# A nanobody against Aedes aegypti AAEL012544-PA

The target is AAEL012544-PA, a protein of the mosquito Aedes aegypti, and the binder is a nanobody. All structures and binding outcomes here are computed rather than measured.

Target sequence, possibly one domain of the protein: MATADAKMNPSISSAGVQAGTPKTLNFGVFENYVAGDDFEVYEERMTQHFLLHDVPEERKVAFLLTPLGMDTYAILKKLLQPVNPSTKRYERLVLTLKRHFRQK

Starting nanobody: QVQLVETGGGSVQAGDSLTLSCAASERISSNVVLGWYRQVPGKEREPVAALDVSLDDPNYADSVEGRFTISRDNAKNTMYLRMSSLKPEDTAVYYCAAINSVSPLRLEDYWGQGTQVTVSS

A model of the two together, with the target as the first chain:
Amino acid sequence: MATADAKMNPSISSAGVQAGTPKTLNFGVFENYVAGDDFEVYEERMTQHFLLHDVPEERKVAFLLTPLGMDTYAILKKLLQPVNPSTKRYERLVLTLKRHFRQK
Amino acid sequence: QVQLVETGGGSVQAGDSLTLSCAASERISSNVVLGWYRQVPGKEREPVAALDVSLDDPNYADSVEGRFTISRDNAKNTMYLRMSSLKPEDTAVYYCAAINSVSPLRLEDYWGQGTQVTVSS
Repeated sequence: MATADAKMNPSISSAGVQAGTPKTLNFGVFENYVAGDDFEVYEERMTQHFLLHDVPEERKVAFLLTPLGMDTYAILKKLLQPVNPSTKRYERLVLTLKRHFRQK
Repeated sequence: QVQLVETGGGSVQAGDSLTLSCAASERISSNVVLGWYRQVPGKEREPVAALDVSLDDPNYADSVEGRFTISRDNAKNTMYLRMSSLKPEDTAVYYCAAINSVSPLRLEDYWGQGTQVTVSS
């Protein structure tokens, strides 16, 4: 429910020679999907987030699946049986969710 | 209500091929996933293959990938499971199923009666 607070630890940022070290990769905080919303709009905003934060390709599936919420994830999982959602390409997951939650 | 009817089950030898059919009683909406499941007595029903109709996107369980092919004939309102290189462990009752959206937040399942496939060594 609550947005994750993805602040950098100030003491790490200010603590000298290690300040620029990417020990904790922070790709920012993105809002949770509200089940039933227009997923095309949600995904368009997520795409801008990827560009702004330089999210690497290999992290996009996990980044998409994490804020979906339990209800949306359960729907996705049922639609993709027998495979797990994490094994599908980002583009296929997006198409599945766009088709299912398309606004009429 | 949609009714699904499986046909094509039977007894075959290991290595043979068999094609199952699943006919639907009504036209199914485009926002549908069609699937095949199987059950061995005493075990849970397991998904085997599924096809997202609108995306034409088939998915297969690891145990059958490369050997089974799901397809459909939209004009005949029928889905198929072509099974090749059958093994004794493929012996089961096979069910077809359709997963339809009632609304974006709710899915409904429709199931066939099942058809027996028996693969002998």

Residues are numbered sequentially along each chain, without an antibody numbering scheme.

The starting design lies across a helical surface of the target and its adjoining loops. In CDR1, Val33 rests on target Leu79. In CDR2, Leu55 covers target Leu95, Thr96 and Arg99, Asp57 forms salt bridges with target Lys88 and Arg92, and Asn59 hydrogen-bonds to that same lysine. Framework residues Tyr37, Pro47 and Ala61 meet the target loop at Gln81 and Pro82. CDR3 spans target Ala35, Ile75, Lys78, His100 and Phe101.

Each mutant is built on and compared with the reference, the best design so far, which is initially the starting design.

## 1. Val102→Arg

For the binder in complex with the target, Val102→Arg is predicted to be an affinity-reducing change. This CDR3 valine has no stable contact, and arginine only grazes target His100, Gln103 and Lys104. A positive charge near that lysine may be unwelcome.

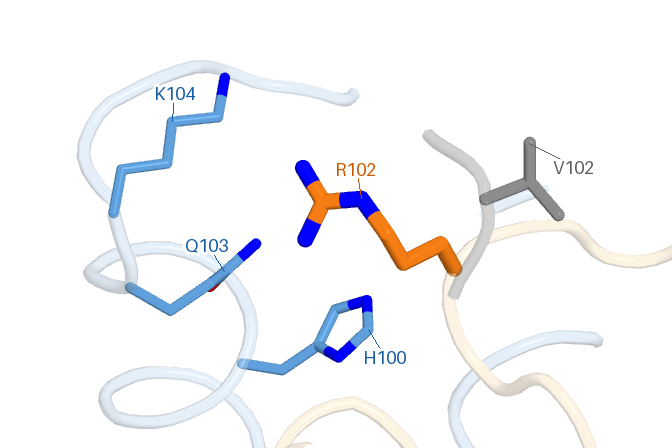
Val102→Arg near target His100, Gln103 and Lys104, with the old binder overlaid on the new pose, the old side chain gray, the new orange and target residues blue. In every panel, a dashed line is a polar contact in that particular model; some don't hold up in repeat predictions, and the text doesn't count them.

## 2. Asp57→Trp + Leu107→Phe + Asp109→Gly

As a result of these mutations, predicted affinity decreases. In CDR2, tryptophan lies against target Arg92 and Leu95 but gives up the salt bridges to Lys88 and Arg92. In CDR3, Phe107 loses the leucine's hold on target Ile75 and Lys78, and Gly109 cannot pair with Lys78. New contacts elsewhere in CDR3 apparently fail to compensate, though no single loss can be blamed.

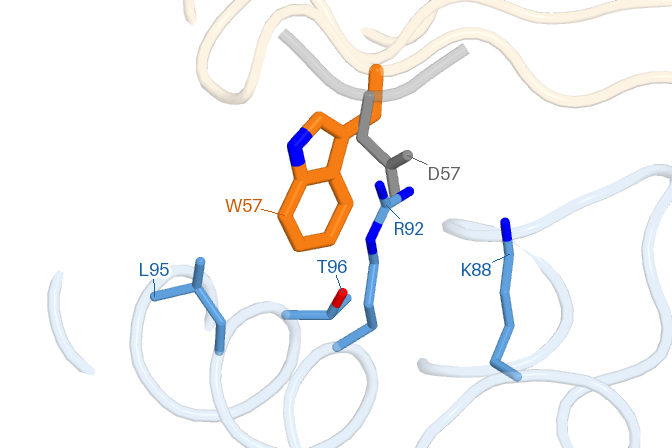
Asp57→Trp with target Lys88, Arg92, Leu95 and Thr96.

## 3. Ser30→Gly

The predicted affinity class for Ser30→Gly is compromised. The CDR1 serine has no lasting contact, glycine merely brushes target Gln103, and binder Asn31 and Ser101 actually gain packing. The contacts do not explain the decline, although glycine may loosen the loop.

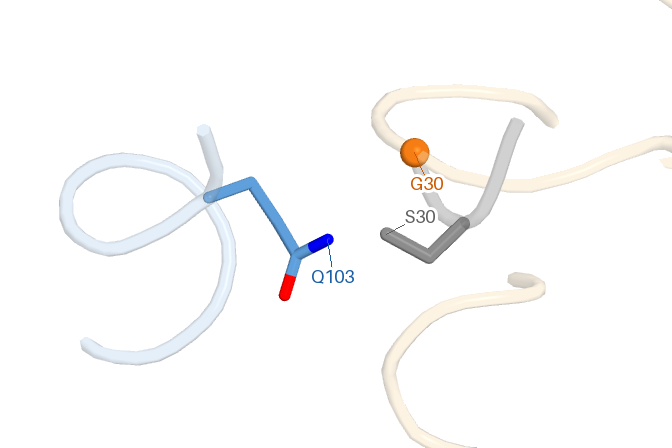
Ser30→Gly near target Gln103, with the old binder overlaid on the new pose.

## 4. Asn59→Lys + Ile99→Leu

This variant is predicted to be strongly affinity-reducing, and its complex cannot be modelled reliably. In the reference, Asn59 in CDR2 touches target Val83 and hydrogen-bonds to Lys88, while Ile99 in CDR3 leans on target Lys78. Replacing a hydrogen-bond acceptor with a positive charge beside Lys88 is a plausible cause, but the reshaped side chain at binder position 99 may contribute.

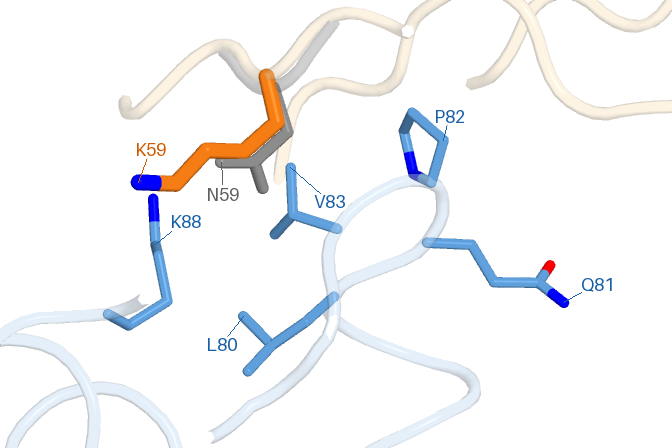
Asn59→Lys overlaid on the reference pose, beside target Gln81, Pro82, Val83 and Lys88.

## 5. Leu55→Ile + Asp57→Glu + Ser101→Lys

With these mutations, predicted affinity falls steeply, and no dependable pose emerges. Isoleucine branches closer to the backbone than leucine and may fit poorly against target Leu95, Thr96 and Arg99. Glutamate lengthens the acid facing target Lys88 and Arg92, and lysine replaces a CDR3 serine that skims target His100. Their effects cannot be separated here.

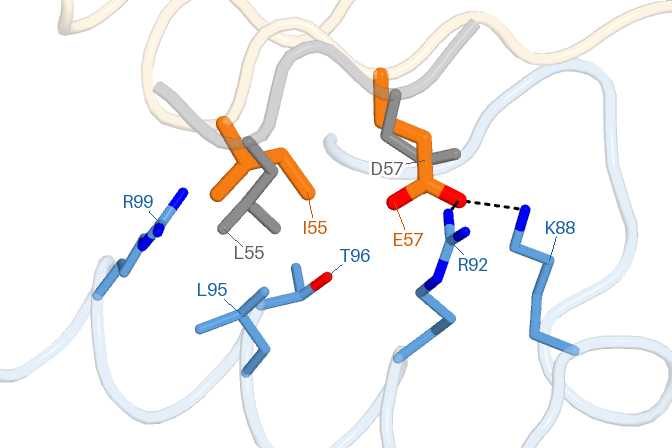
Leu55→Ile + Asp57→Glu with target Lys88, Arg92, Leu95, Thr96 and Arg99.

## 6. Asn31→Ser + Ala50→Asn + Asp57→Glu

For this combination, the predicted affinity class is improved. Binder positions 31 and 50 previously made only glancing contact. Now Ser31 in CDR1 hydrogen-bonds through its backbone to target Arg99, and Asn50 in CDR2 bonds to the backbone of target Leu79 and Gln81. Glu57 preserves the salt bridges to target Lys88 and Arg92, while binder Ser54 and Leu55 lose some contact around Arg99. The gain belongs to the set, which is carried forward as the reference.

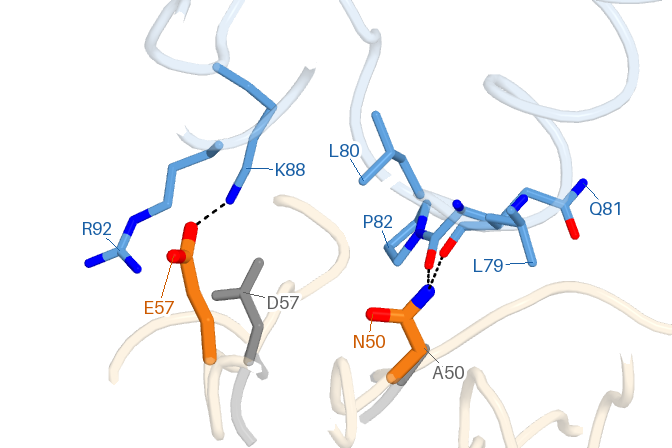
Asp57→Glu + Ala50→Asn with target Leu79, Gln81, Lys88 and Arg92.

## 7. Ser101→Met + Ser103→Asp + Leu105→Ile

In the modelled complex, this CDR3 variant is affinity-reducing. Ser101 hydrogen-bonds to target His100 and touches Gln103. Methionine reaches toward target Leu79 and Arg99 instead, bonding to His100 through its backbone. Asp103, like the serine before it, hardly meets His100. Position 105 shifts from target Ala35 and Asp71 to Ala74 and Lys78, and binder Val33 loses target Leu79. The rearranged loop seems to fit less well.

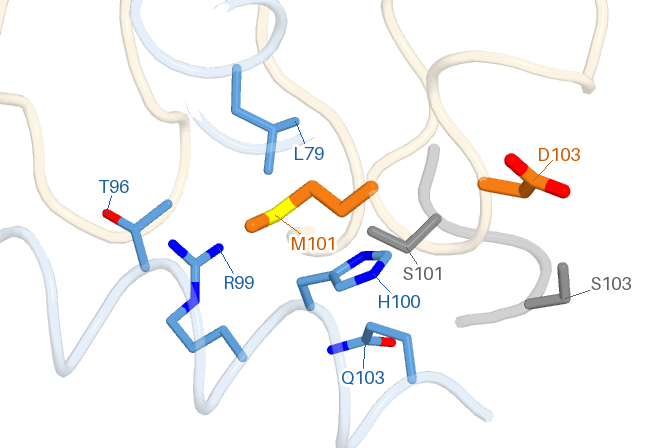
Ser101→Met + Ser103→Asp with target Leu79, Arg99, His100 and Gln103.

## 8. Asn50→Ala

As a result of Asn50→Ala, computed affinity increases. The reversion surrenders hydrogen bonds to the backbone of target Leu79 and Gln81, but alanine and binder Tyr37 now nestle against Gln81. Binder Ser54 also regains its backbone bond to target Arg99. A small side chain probably seats the nanobody better, and the gain in mutant 6 seems to have come despite Asn50. This becomes the reference, retaining Ser31 and Glu57.

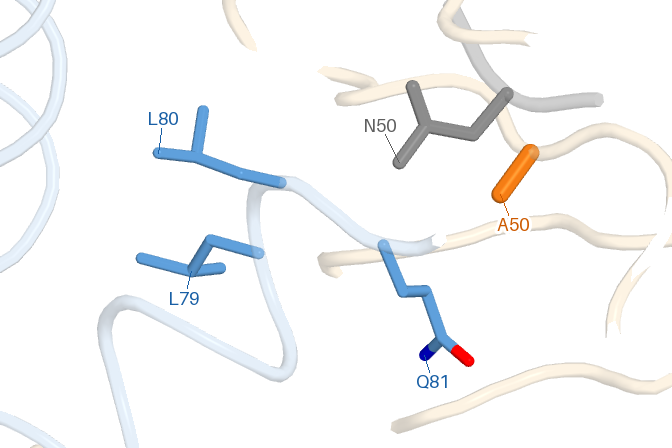
Asn50→Ala with target Leu79, Leu80 and Gln81.

## 9. Val33→Trp + Leu105→Phe

The predicted affinity class for this pair is compromised. Trp33 in CDR1 keeps the valine's contact with target Leu79 and adds packing and a hydrogen bond at Gln81. Phe105 in CDR3 extends from target Ala35 and Phe101 onto Asp71, Thr72 and Ile75. However, binder Tyr37 and Ala50 no longer pack against Gln81, and binder Leu55 leaves target Thr96. The larger rings may gain surface by displacing their neighbours.

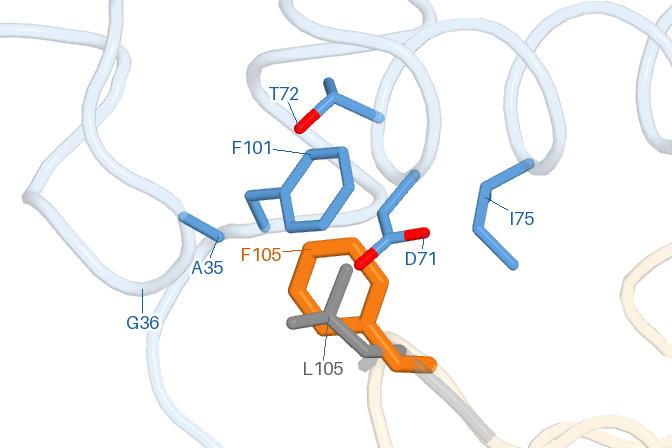
Leu105→Phe with target Ala35, Asp71, Thr72, Ile75 and Phe101.

## 10. Asp52→Leu + Ser101→Lys

Together, these mutations are predicted to be affinity-enhancing. Asp52 in CDR2 scarcely reaches target Leu79 and Thr96, whereas leucine settles against both, replacing a charge beside a hydrophobic surface. In CDR3, lysine turns the serine's fleeting contact with target His100 into packing and a hydrogen bond to its backbone. Either may supply the gain, and both pass into the new reference.

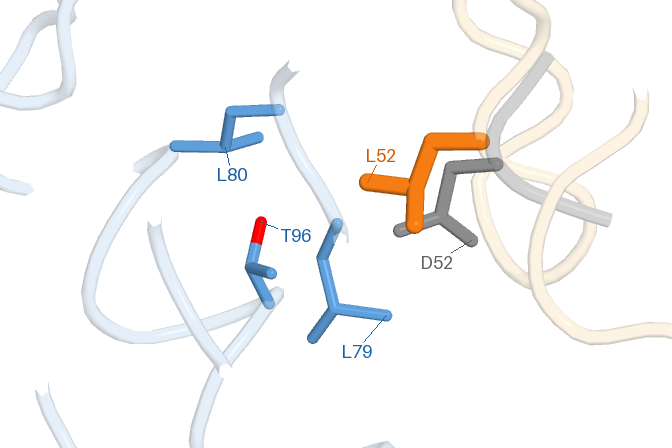
Asp52→Leu with target Leu79, Leu80 and Thr96.

## 11. Ser31→Phe

With Ser31→Phe, predicted affinity holds about level. In this background, neither residue at this CDR1 position keeps contact with the target, which probably explains the tolerance. Binder Leu105 loses target Asp71 at little apparent cost. The reference keeps serine.

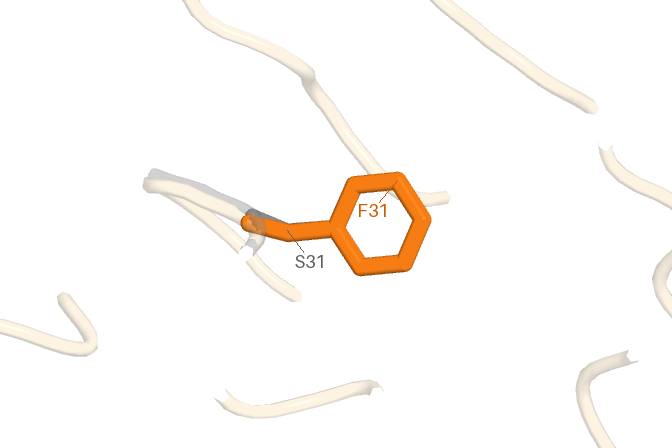
Ser31→Phe, with no target residue close enough to be drawn.

## 12. Glu57→Asp + Lys101→Pro

The predicted affinity class for this pair is severely compromised. The shorter acid only grazes target Lys88 and Arg92, losing the salt bridges. Proline gives up target His100 for Lys78 and Leu79, and binder Leu52 slips off target Thr96. Aspartate makes those bridges in the starting design, so length alone is an incomplete explanation. Proline may bend CDR3 and shift the whole pose.

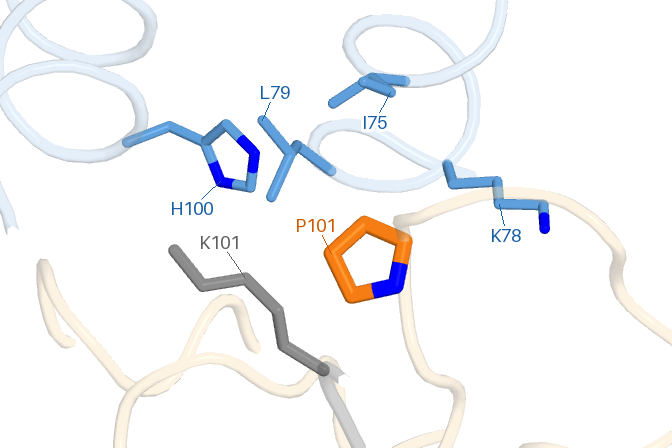
Lys101→Pro with target Ile75, Lys78, Leu79 and His100, the old binder overlaid on the new pose.

## 13. Leu52→Lys

In complex with the target, the Leu52→Lys variant is expected to have reduced affinity. Lysine lies against target Leu79 and Thr96 just as leucine does, so the contacts alone do not explain the loss. The likely cost is a charge at a site better suited to a nonpolar group.

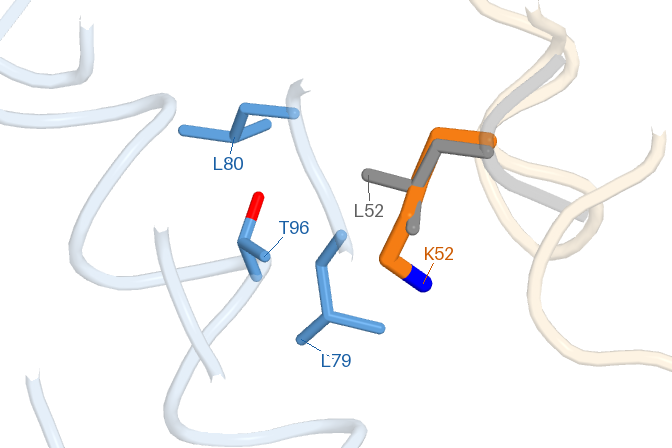
Leu52→Lys with target Leu79, Leu80 and Thr96.

## 14. Asp109→Pro

After Asp109→Pro, predicted affinity is essentially maintained. The CDR3 salt bridge to target Lys78 disappears, as does the packing of binder Ile99 on that lysine. The ion pair may be worth little, as is common for charges exposed to water. The reference keeps aspartate.

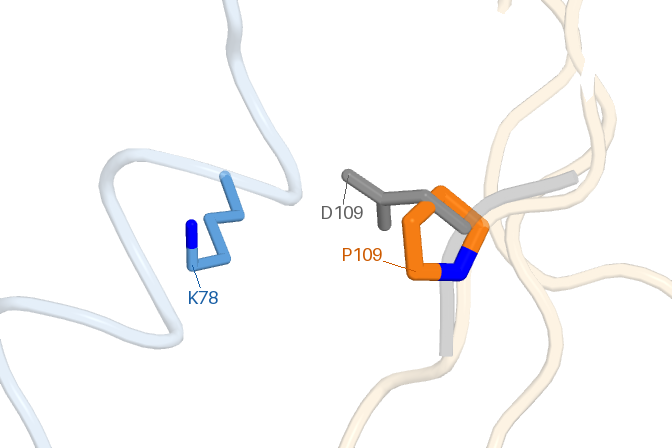
Asp109→Pro beside target Lys78.

## 15. Leu52→Asp + Glu57→Asp + Asn100→Ala

For this combination, the predicted affinity class is sharply compromised, and the binder's placement is uncertain. The mutations return a charge to the site beside target Leu79 and Thr96, shorten the acid facing target Lys88 and Arg92, and trim a CDR3 asparagine with no stable contact. Since the starting design accommodates both aspartates, the cause may involve a lost role for Asn100 in shaping its loop, or the altered background.

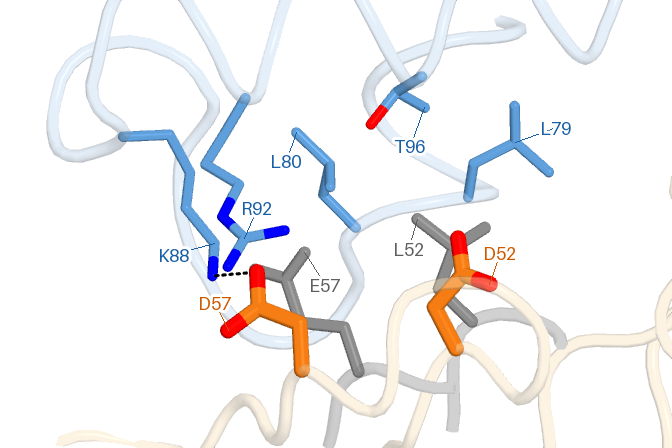
Glu57→Asp + Leu52→Asp with target Leu79, Lys88, Arg92 and Thr96.

## 16. Ser54→Asn

In the modelled complex, Ser54→Asn is an affinity-neutral change. This CDR2 position loses its packing against target Arg99 but keeps the hydrogen bond to it. That bond uses the binder's backbone, which probably explains why the side chain can vary. The reference keeps serine.

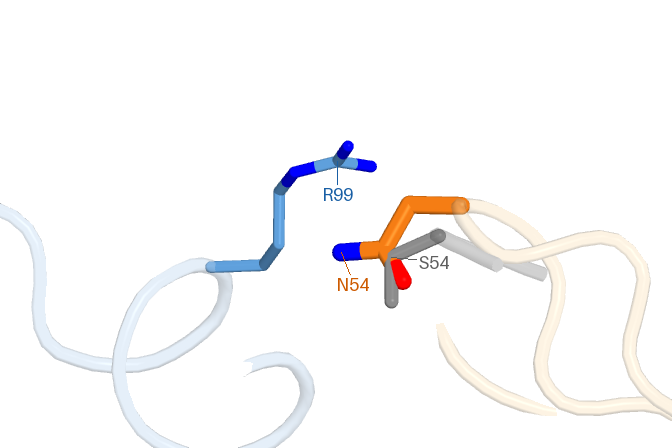
Ser54→Asn beside target Arg99.

## 17. Asn59→Val

As a result of Asn59→Val, predicted affinity decreases greatly. Valine keeps the contact with target Val83 and adds Pro82, but it cannot hydrogen-bond to target Lys88. Binder Ala50 also loses target Gln81. This single mutation isolates position 59 and, consistent with mutant 4, suggests that a hydrogen-bond acceptor matters more here than extra nonpolar contact.

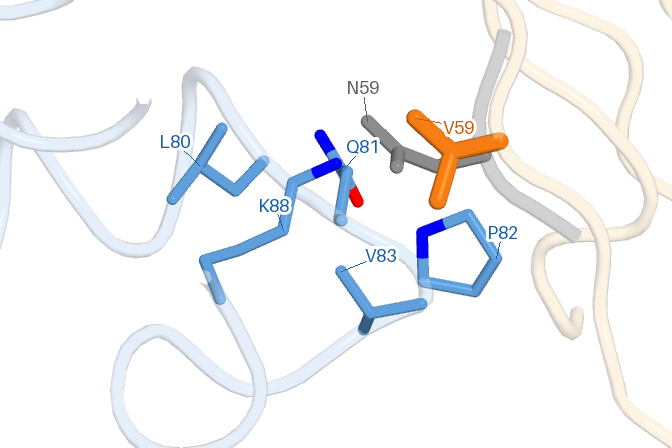
Asn59→Val with target Gln81, Pro82, Val83 and Lys88.

## 18. Ala50→Tyr + Leu52→Phe + Leu55→Trp

The predicted affinity class for these CDR2 mutations is heavily compromised, with no trustworthy model of the complex. In the reference, Ala50 fits against target Gln81, Leu52 against Leu79 and Thr96, and Leu55 against Leu95 and Arg99. Aromatic rings at all these positions probably overcrowd the interface, though none is tested alone.

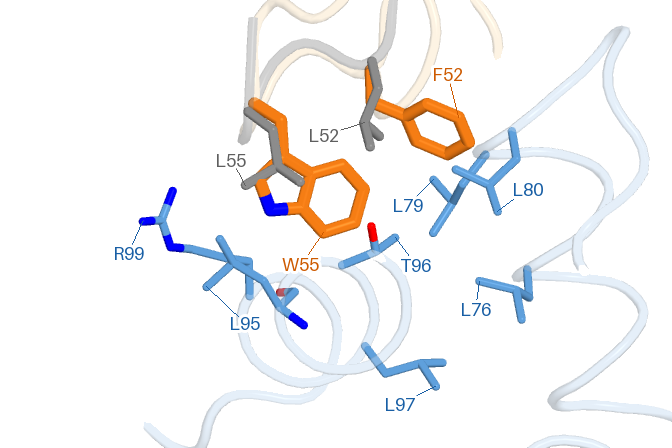
Leu55→Trp + Leu52→Phe overlaid on the reference pose, with target Leu79, Leu95, Thr96 and Arg99.

## What the target asks of a binder

The best design is mutant 10, which differs from the start by Asn31→Ser + Asp52→Leu + Asp57→Glu + Ser101→Lys. Its interface is modelled with confidence, and it is predicted to bind far better than the starting nanobody.

Final sequence: QVQLVETGGGSVQAGDSLTLSCAASERISSSVVLGWYRQVPGKEREPVAALLVSLDEPNYADSVEGRFTISRDNAKNTMYLRMSSLKPEDTAVYYCAAINKVSPLRLEDYWGQGTQVTVSS

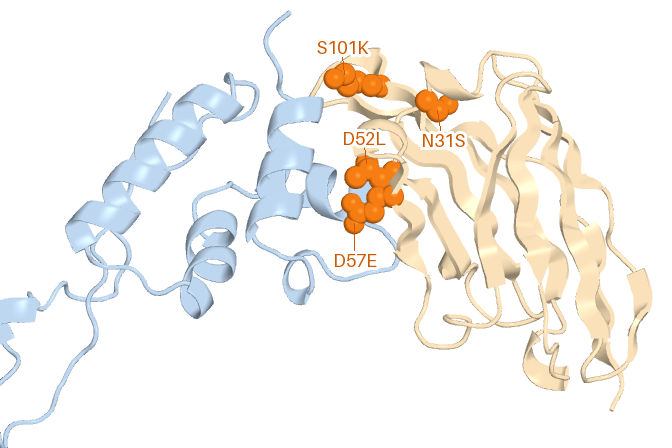
The final complex, with the target pale blue, the binder pale orange and side chains that differ from the start as orange spheres.

The predictions favor a close-fitting CDR2 that combines nonpolar packing with partners for the target's positive charges. Binder Asn59 has the clearest support, accepting a hydrogen bond from target Lys88. Beside it, an acid at position 57, glutamate in the best design, pairs with target Lys88 and Arg92. Leucines at binder positions 52 and 55 cover target Leu79, Leu95, Thr96 and Arg99, while a small Ala50 leaves room for binder Tyr37 at target Gln81.

In CDR3, the favored arrangement has Lys101 and Pro104 engaging target His100, with aliphatic Leu105 and Leu107 against target Ala35, Phe101, Ile75 and Lys78. The evidence for Lys101 and these leucines comes only from combined mutations. Binder positions 31, 54 and 109 each tolerate the replacement tried on its own.

The predictions argue against a charge at binder position 52, loss of the acceptor at 59, glycine at 30, arginine at 102, and crowding the packed interface with several aromatic rings.